# Editing a minibinder against 5-hydroxyisourate hydrolase

The target is 5-hydroxyisourate hydrolase from Bacillaceae.

Target sequence: MALTTQVLDLTHGKPAENVLVELYMRHEQSFQRELINANYTNTEGLLEAPLLTEKQMMKADYEILFYIGDYFRKKNLELEEPVFLDIIPIRFGINDETSHYHVPLHVSTWGYQIYQEKLS

Starting binder: HDLEGLSEEELLEEYFRYLREQRDRYGEEFLVNGGPNSPERREFRRRTRELFRAYWRARLARRRRQ

Folding the sequences together gives this model.
Amino acid sequence: MALTTQVLDLTHGKPAENVLVELYMRHEQSFQRELINANYTNTEGLLEAPLLTEKQMMKADYEILFYIGDYFRKKNLELEEPVFLDIIPIRFGINDETSHYHVPLHVSTWGYQIYQEKLS
Amino acid sequence: HDLEGLSEEELLEEYFRYLREQRDRYGEEFLVNGGPNSPERREFRRRTRELFRAYWRARLARRRRQ
Repeated sequence: MALTTQVLDLTHGKPAENVLVELYMRHEQSFQRELINANYTNTEGLLEAPLLTEKQMMKADYEILFYIGDYFRKKNLELEEPVFLDIIPIRFGINDETSHYHVPLHVSTWGYQIYQEKLS
Repeated sequence: HDLEGLSEEELLEEYFRYLREQRDRYGEEFLVNGGPNSPERREFRRRTRELFRAYWRARLARRRRQ
């Protein structure tokens, strides 16, 4: 199974292309985090490879960073600095490494929604 | 049933078409804001979830065939 994400631009009503997405594993007893994966979203707002492949799936605490501030600046929006939403951190846990986790981010300059999409 | 037979691409297009329609009618804040639990907001949540689930289901089915 895998960990996947997608970024959906509610402001413009389309997938969010070229958003930097970083995945970290958090260590339970430290303030440190380990970068596992990083890439930019494609024209569908997806990553070409999962954030975690089946072989990488592990019970752990994770954090995804979505760099939406840079994305919206490139859209030439009249955004004041500092932007209201620059980097969205999503901290979550995986307790069943045999499941597929899809974590879509629905985002605008006004706010965001995130939820786990369970399909099975 | 109105979603039956639509491709992954058609479902995603309908999802965003619906989002743009709702944004134009109620404003951008309506799409993300928690706001009052009005019948309009309940229907918006129901329909967007329905469309996105259909899209993702179709996407998973296509990838299994590959």

Every structure and effect on binding here is a prediction model's guess, presumably a reasonable one, and none has been measured.

## L12Y + E29I + V32Y + F52D

The first mutant combines L12Y + E29I + V32Y + F52D, and predicted affinity falls. The edits touch all three binder helices, adding tyrosines to the first and second, removing a charge from the second and replacing a ring with an acid in the third. Neither this mutant nor the starting design can be placed reliably on the target, so contacts cannot explain the loss.

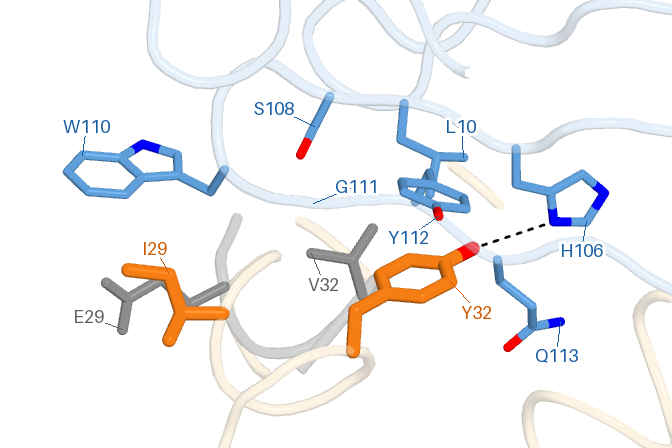
Binder edits V32Y and E29I, with old side chains in gray, new ones in orange, and target residues including L10, W110 and Y112 in blue. Dashes in these pictures mark polar contacts in a single prediction; the description keeps to bonds found in a majority of the models.

## Y15L

Making Y15L in the starting design brings a predicted loss. Leucine keeps this first-helix position hydrophobic but gives up tyrosine's ring and hydroxyl. With the binding arrangement still uncertain, there is no telling which matters. The start remains the best design so far.

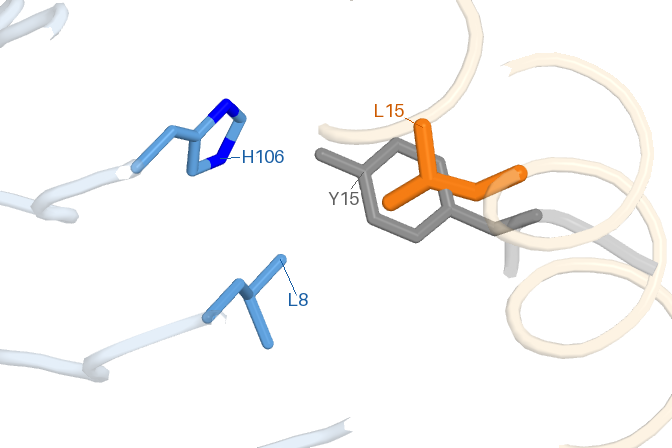
Binder edit Y15L beside target residues L8 and H106.

## L19V + V32T

With L19V + V32T, predicted affinity rises sharply. The binder now takes up a well-defined position: V19, in its first helix, rests against the target's L10, while T32, in its second, lies against the target's G111.

Valine is a shorter hydrophobic residue than leucine and may let the helix settle closer. Threonine is about the size of valine but adds a hydroxyl, which could suit the accessible backbone around a glycine. Either edit, or both, could be responsible. The pair is carried forward as the best design so far.

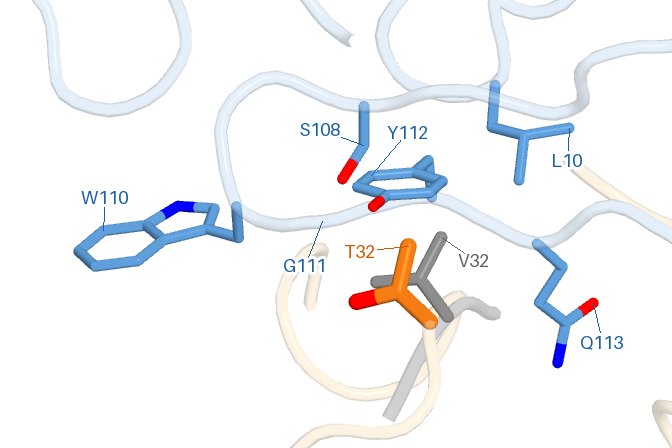
Binder edit V32T among target residues including S108, G111 and Y112.

## E29A + L31V + F52L + W56F

A large predicted loss follows E29A + L31V + F52L + W56F. Beforehand, the binder's second helix sets E29 against the target's W110 and L31 against its L10. In the third helix, F52 covers the target's L8, P104 and H106, and W56 meets its H102 and L119.

Every replacement is smaller, and the mutant has no dependable placement. It probably fills the interface too poorly, though no single edit can be blamed.

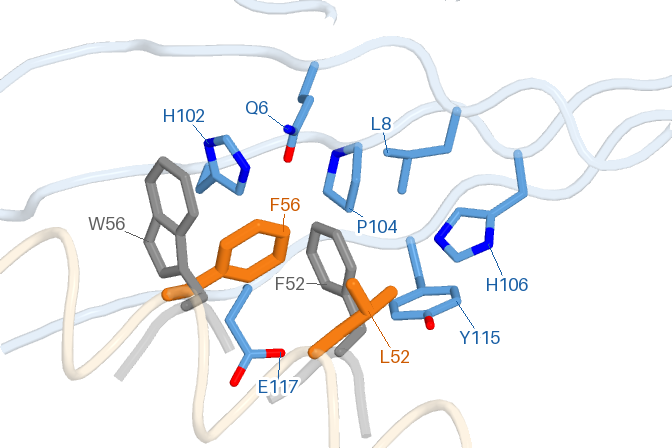
Binder edits F52L and W56F near target residues including L8, H102, P104 and H106.

## E28F + Y55Q

Predicted affinity falls steeply with E28F + Y55Q. In the best design so far, E28 of the second helix hydrogen-bonds to the target's T11 and T109, including the T109 backbone. Y55 of the third helix lies against the target's Q6 and hydrogen-bonds to it.

Phenylalanine cannot make glutamate's hydrogen bonds, and glutamine lacks tyrosine's broad face. Either change might explain why the modelled complex becomes uncertain.

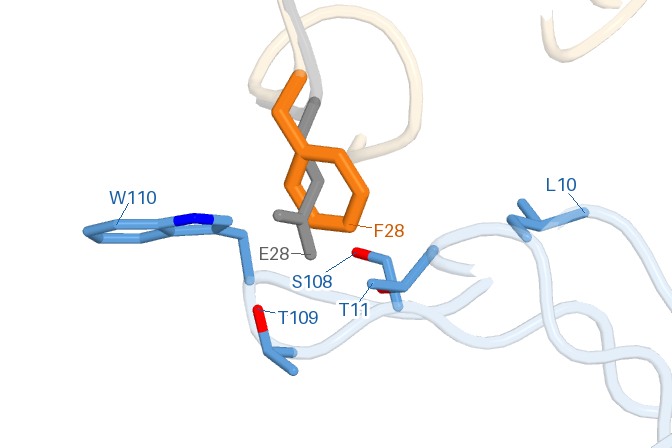
Binder edit E28F, overlaid on the earlier design's pose, with target residues including T11, T109 and W110.

## F16I + N33D

The mutant F16I + N33D shows a large predicted loss, and its position on the target is unresolved. The binder's F16, in the first helix, normally spreads over the target's L8, G13, K14 and P15, whereas its loop residue N33 has no consistent partner. That makes the missing ring the likelier cause, although this pair cannot rule out the new charge.

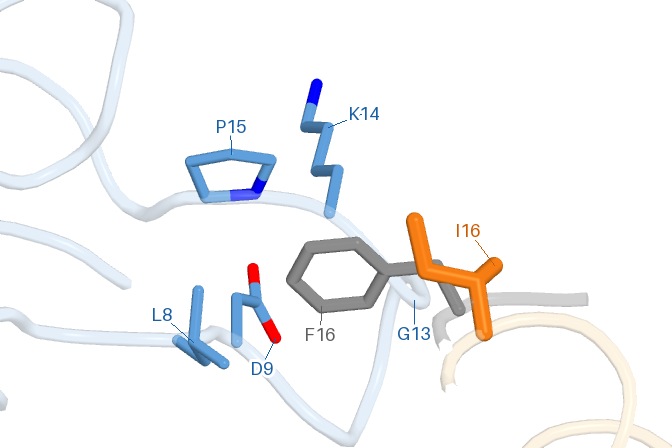
Binder edit F16I with target residues L8, D9, G13, K14 and P15.

## R20S + Y55Q

Pairing R20S + Y55Q sends predicted affinity far down. From the binder's first helix, R20 reaches out to hydrogen-bond with the backbone of the target's G13, a distance serine is probably too short to span. Y55Q again removes the ring next to the target's Q6, and no reliable complex emerges. Both mutants carrying Y55Q fare badly, but neither tests it alone.

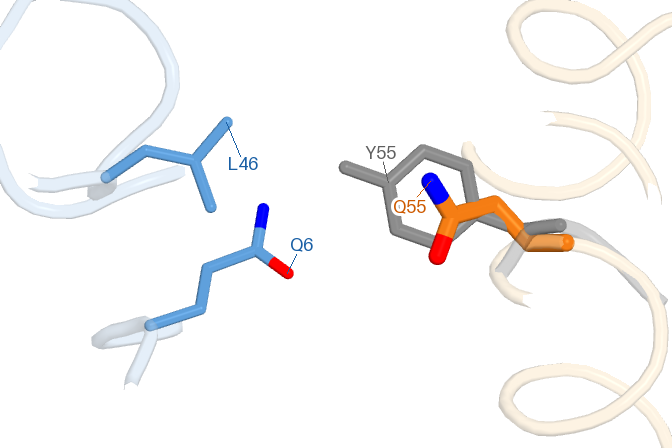
Binder edit Y55Q beside target residues Q6 and L46.

## R49N

On its own, R49N gives a predicted loss. The binder's R49, in the third helix, leans against the target's Y115, while asparagine only grazes it. Arginine's long chain and flat, charged tip suit an aromatic neighbor, so the loss plausibly comes from reduced reach and contact area.

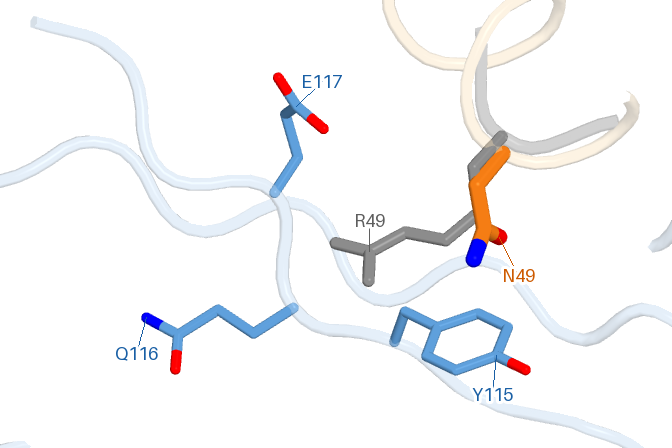
Binder edit R49N with target residues Y115, Q116 and E117.

## F16I

When F16I is made alone, predicted affinity falls sharply. The binder loses its defined placement even with its N33 intact, so the edit at position 16 is enough to do the damage. Isoleucine is just as greasy as phenylalanine, which suggests that the target patch from L8 to P15 needs the size or flatness of a ring.

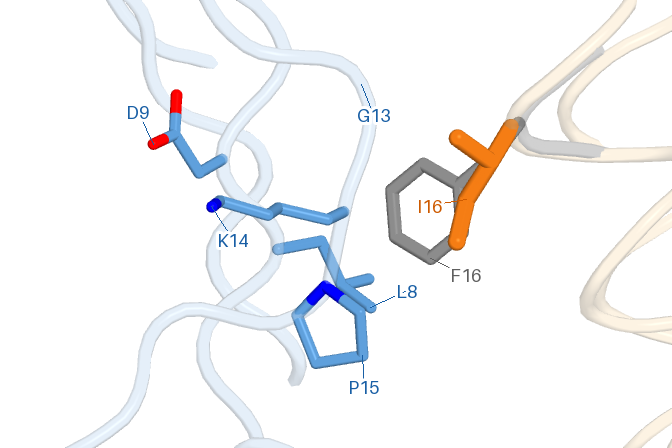
Binder edit F16I, superimposed on the earlier design's pose, near target residues including L8, G13 and P15.

## F16V + N33K

F16V + N33K also produces a large predicted loss, with no settled arrangement on the target. Valine is smaller still than isoleucine and presumably covers even less of the target's L8 and P15. Binder position 33 has now carried both charges with the same result, which points to the missing F16 ring as the common cause.

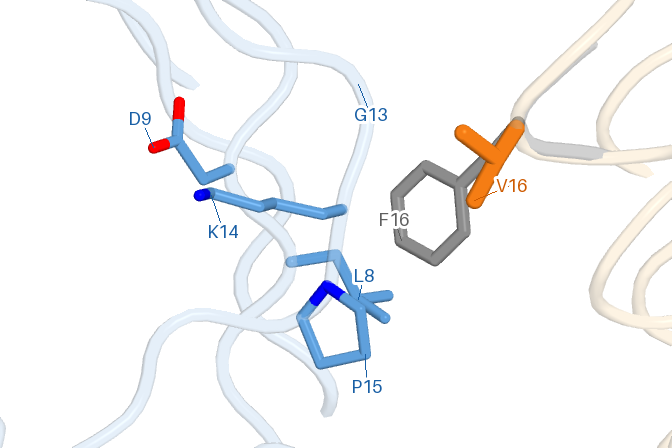
Binder edit F16V, laid over the earlier design's pose, with target residues including L8, K14 and P15.

## F16Q + R23L

For F16Q + R23L, the predicted loss is again large. Both edits lie in the binder's first helix. Glutamine puts a flexible polar group where the ring sat, and leucine cannot reproduce the hydrogen bond from R23 to the backbone of the target's T11. The complex becomes uncertain, as with the other F16 replacements, and the share due to R23L is unknown.

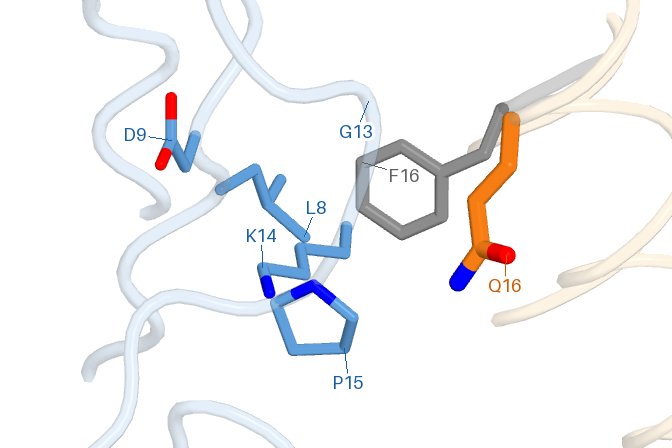
Binder edit F16Q, overlaid on the earlier design's pose, with target residues including L8, G13 and K14.

## Y15R + E28Y + E29Q + F52M

Predicted affinity falls a long way with Y15R + E28Y + E29Q + F52M. In the best design so far, the binder's Y15 touches the target's L10 and H106 and hydrogen-bonds to that histidine, which binder residue F52 also contacts.

The mutant removes both rings. It also replaces the glutamates that bond to the target's T11 and T109 and rest on its W110. No trustworthy placement remains, and the effects cannot be separated.

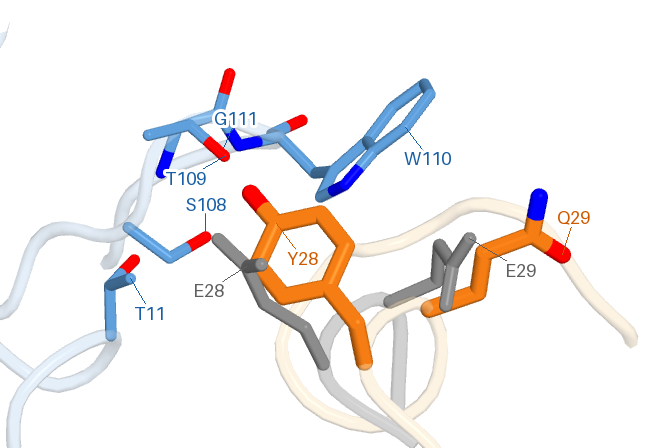
Binder edits E28Y and E29Q, superimposed on the earlier design's pose, near target residues including T11, T109 and W110.

## R53L

R53L lowers predicted affinity. The binder's R53, in the third helix, forms a salt bridge with the target's E117. Leucine still touches that glutamate but offers no opposite charge, so contact alone appears to be a poor substitute for the charge pair.

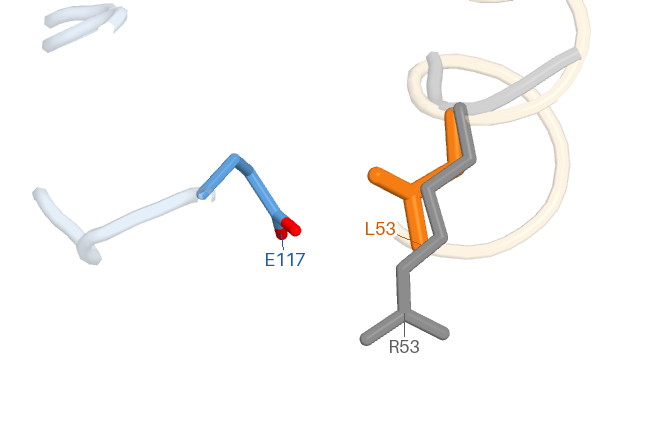
Binder edit R53L beside target residue E117.

## F52Y

The single edit F52Y brings a predicted gain. This third-helix ring keeps its contacts with the target's L8, P104 and H106. As a tyrosine, it also hydrogen-bonds to the target's Q6 and H102 and presses against H102 and E117. Elsewhere, the binder's T32 picks up contact with the target's Y112.

Tyrosine seems to suit a hydrophobic patch bordered by polar groups, preserving the ring's fit while giving those groups a partner. This mutant becomes the best design so far.

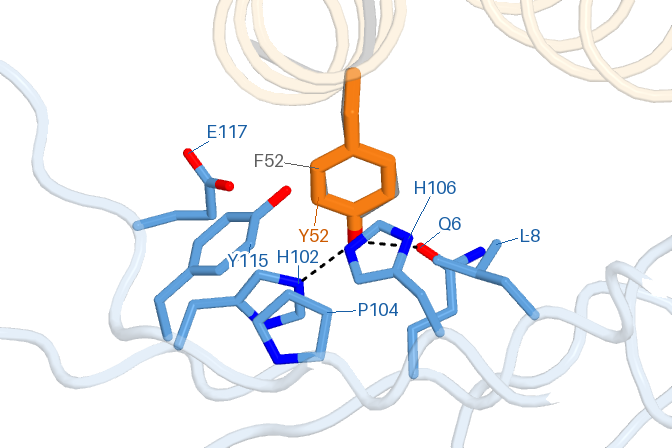
Binder edit F52Y among target residues including Q6, L8, H102, P104 and H106.

## F16I + E28F

Adding F16I + E28F to that design causes a large predicted loss and leaves the binder's placement in doubt. The edits remove the ring over the target's L8 and P15 and the carboxylate bonded to its T11 and T109. The binder's new Y52 evidently cannot compensate. Since F16I is damaging alone, this says little about E28F itself.

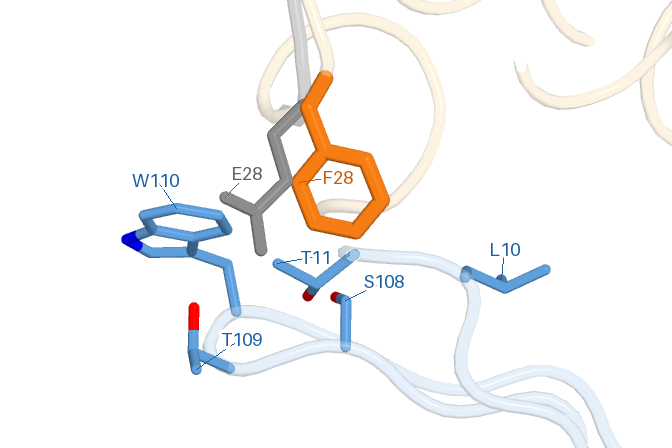
Binder edit E28F with target residues L10, T11, S108, T109 and W110.

## R25K + E29K + R45Q + R64A

Predicted affinity rises with R25K + E29K + R45Q + R64A. Binder position 25, in the first helix, has no lasting target contact before or after. In the second helix, K29 rests on the target's W110 as the glutamate did. In the third, Q45 skims the target's Y115 as well as Q113, and A64 gives up a faint touch on the target's L119.

These small shifts do not explain the gain. All four edits are carried forward in the best design so far.

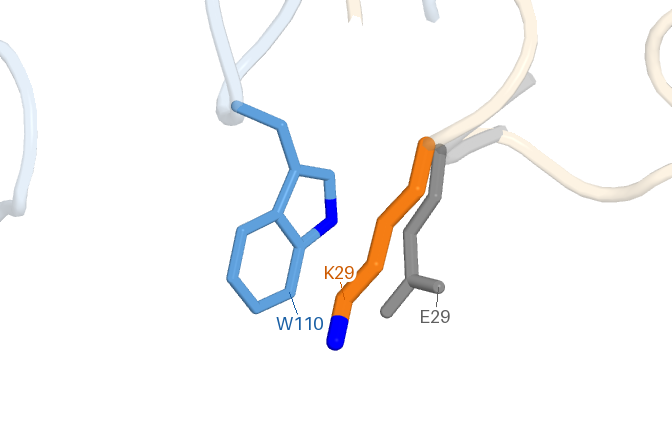
Binder edit E29K beside target residue W110.

## D24E + G34Q

D24E + G34Q results in a predicted loss. Binder position 24, in the first helix, makes no steady contact with either side chain. In the binder's loop, Q34 gains contact with the target's W110, but nearby T32 loses the hydrogen bonds it makes in the best design so far, to the target's S108 and the backbone of G111.

Glycine permits backbone shapes that other residues resist, so replacing it may pull T32 out of line. A role for D24E cannot be excluded.

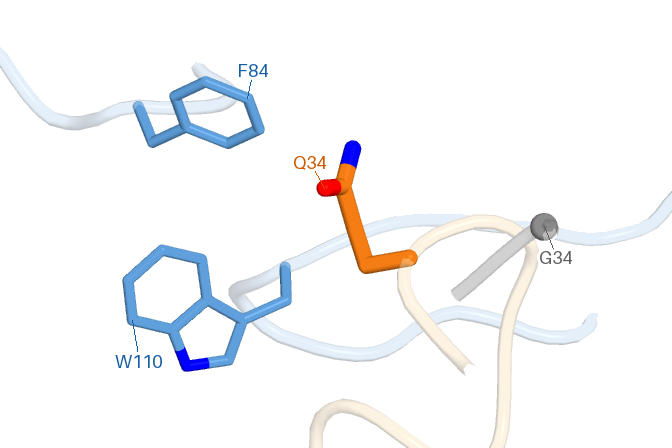
Binder edit G34Q, with the old binder overlaid on the new pose, near target residues F84 and W110.

## R23K + G34Q

With R23K + G34Q, predicted affinity falls. The binder's K23 preserves the hydrogen bond to the backbone of the target's T11. Its Q34 again meets the target's W110, and its N33 gains a hydrogen bond to the backbone of the target's Y112.

Yet the binder's T32 once more loses its bonds to the target's S108 and G111. The repeat suggests that G34Q disturbs bonds worth more than the new contacts, although it is never tested alone.

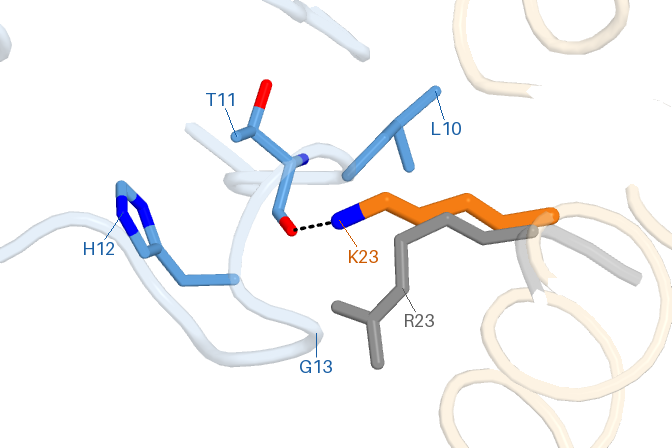
Binder edit R23K with target residues L10, T11, H12 and G13.

## The resulting design

The best design overall carries L19V + R25K + E29K + V32T + R45Q + F52Y + R64A. It shows a large predicted gain over the start, and its interface is modelled with confidence.

Final binder: HDLEGLSEEELLEEYFRYVREQRDKYGEKFLTNGGPNSPERREFQRRTRELYRAYWRARLARRARQ

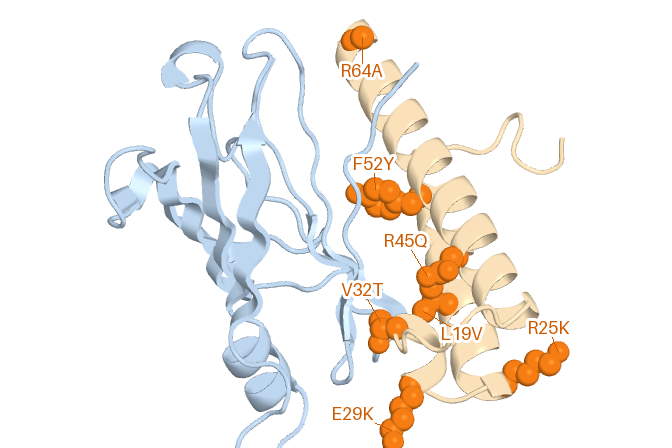
The whole final complex, with the target in pale blue, the binder in pale orange, and side chains that differ from the start as orange spheres.

## What this target wants from a binder

The predictions favor aromatic rings over the target's strands. The clearest cases are binder F16, on the target's L8 and G13 to P15, and binder Y52, which covers the target's L8, P104 and H106 while bonding to Q6 and H102. The binder's Y15, Y55 and W56 extend this surface, with less direct evidence. Around the target's L10 and G111, the favored combination is a compact V19, a hydrophobic L31 and a small, hydroxyl-bearing T32.

Around that core, the predictions favor polar side chains with reach. Binder E28 hydrogen-bonds to the target's T11 and T109, and binder R20 and R23 reach the target's backbone. Arginine also suits binder position 49, against the target's Y115, and positions 53 and 59, opposite the target's E117 and E44.

The changes to avoid, by these predictions, are replacing the binder's F16 ring with a smaller side chain, shortening R49, removing the charge at R53 and shrinking several interface residues together. Aromatic residues at binder position 28 and glutamine at 34 or 55 also look unfavorable, though they appear only alongside other edits.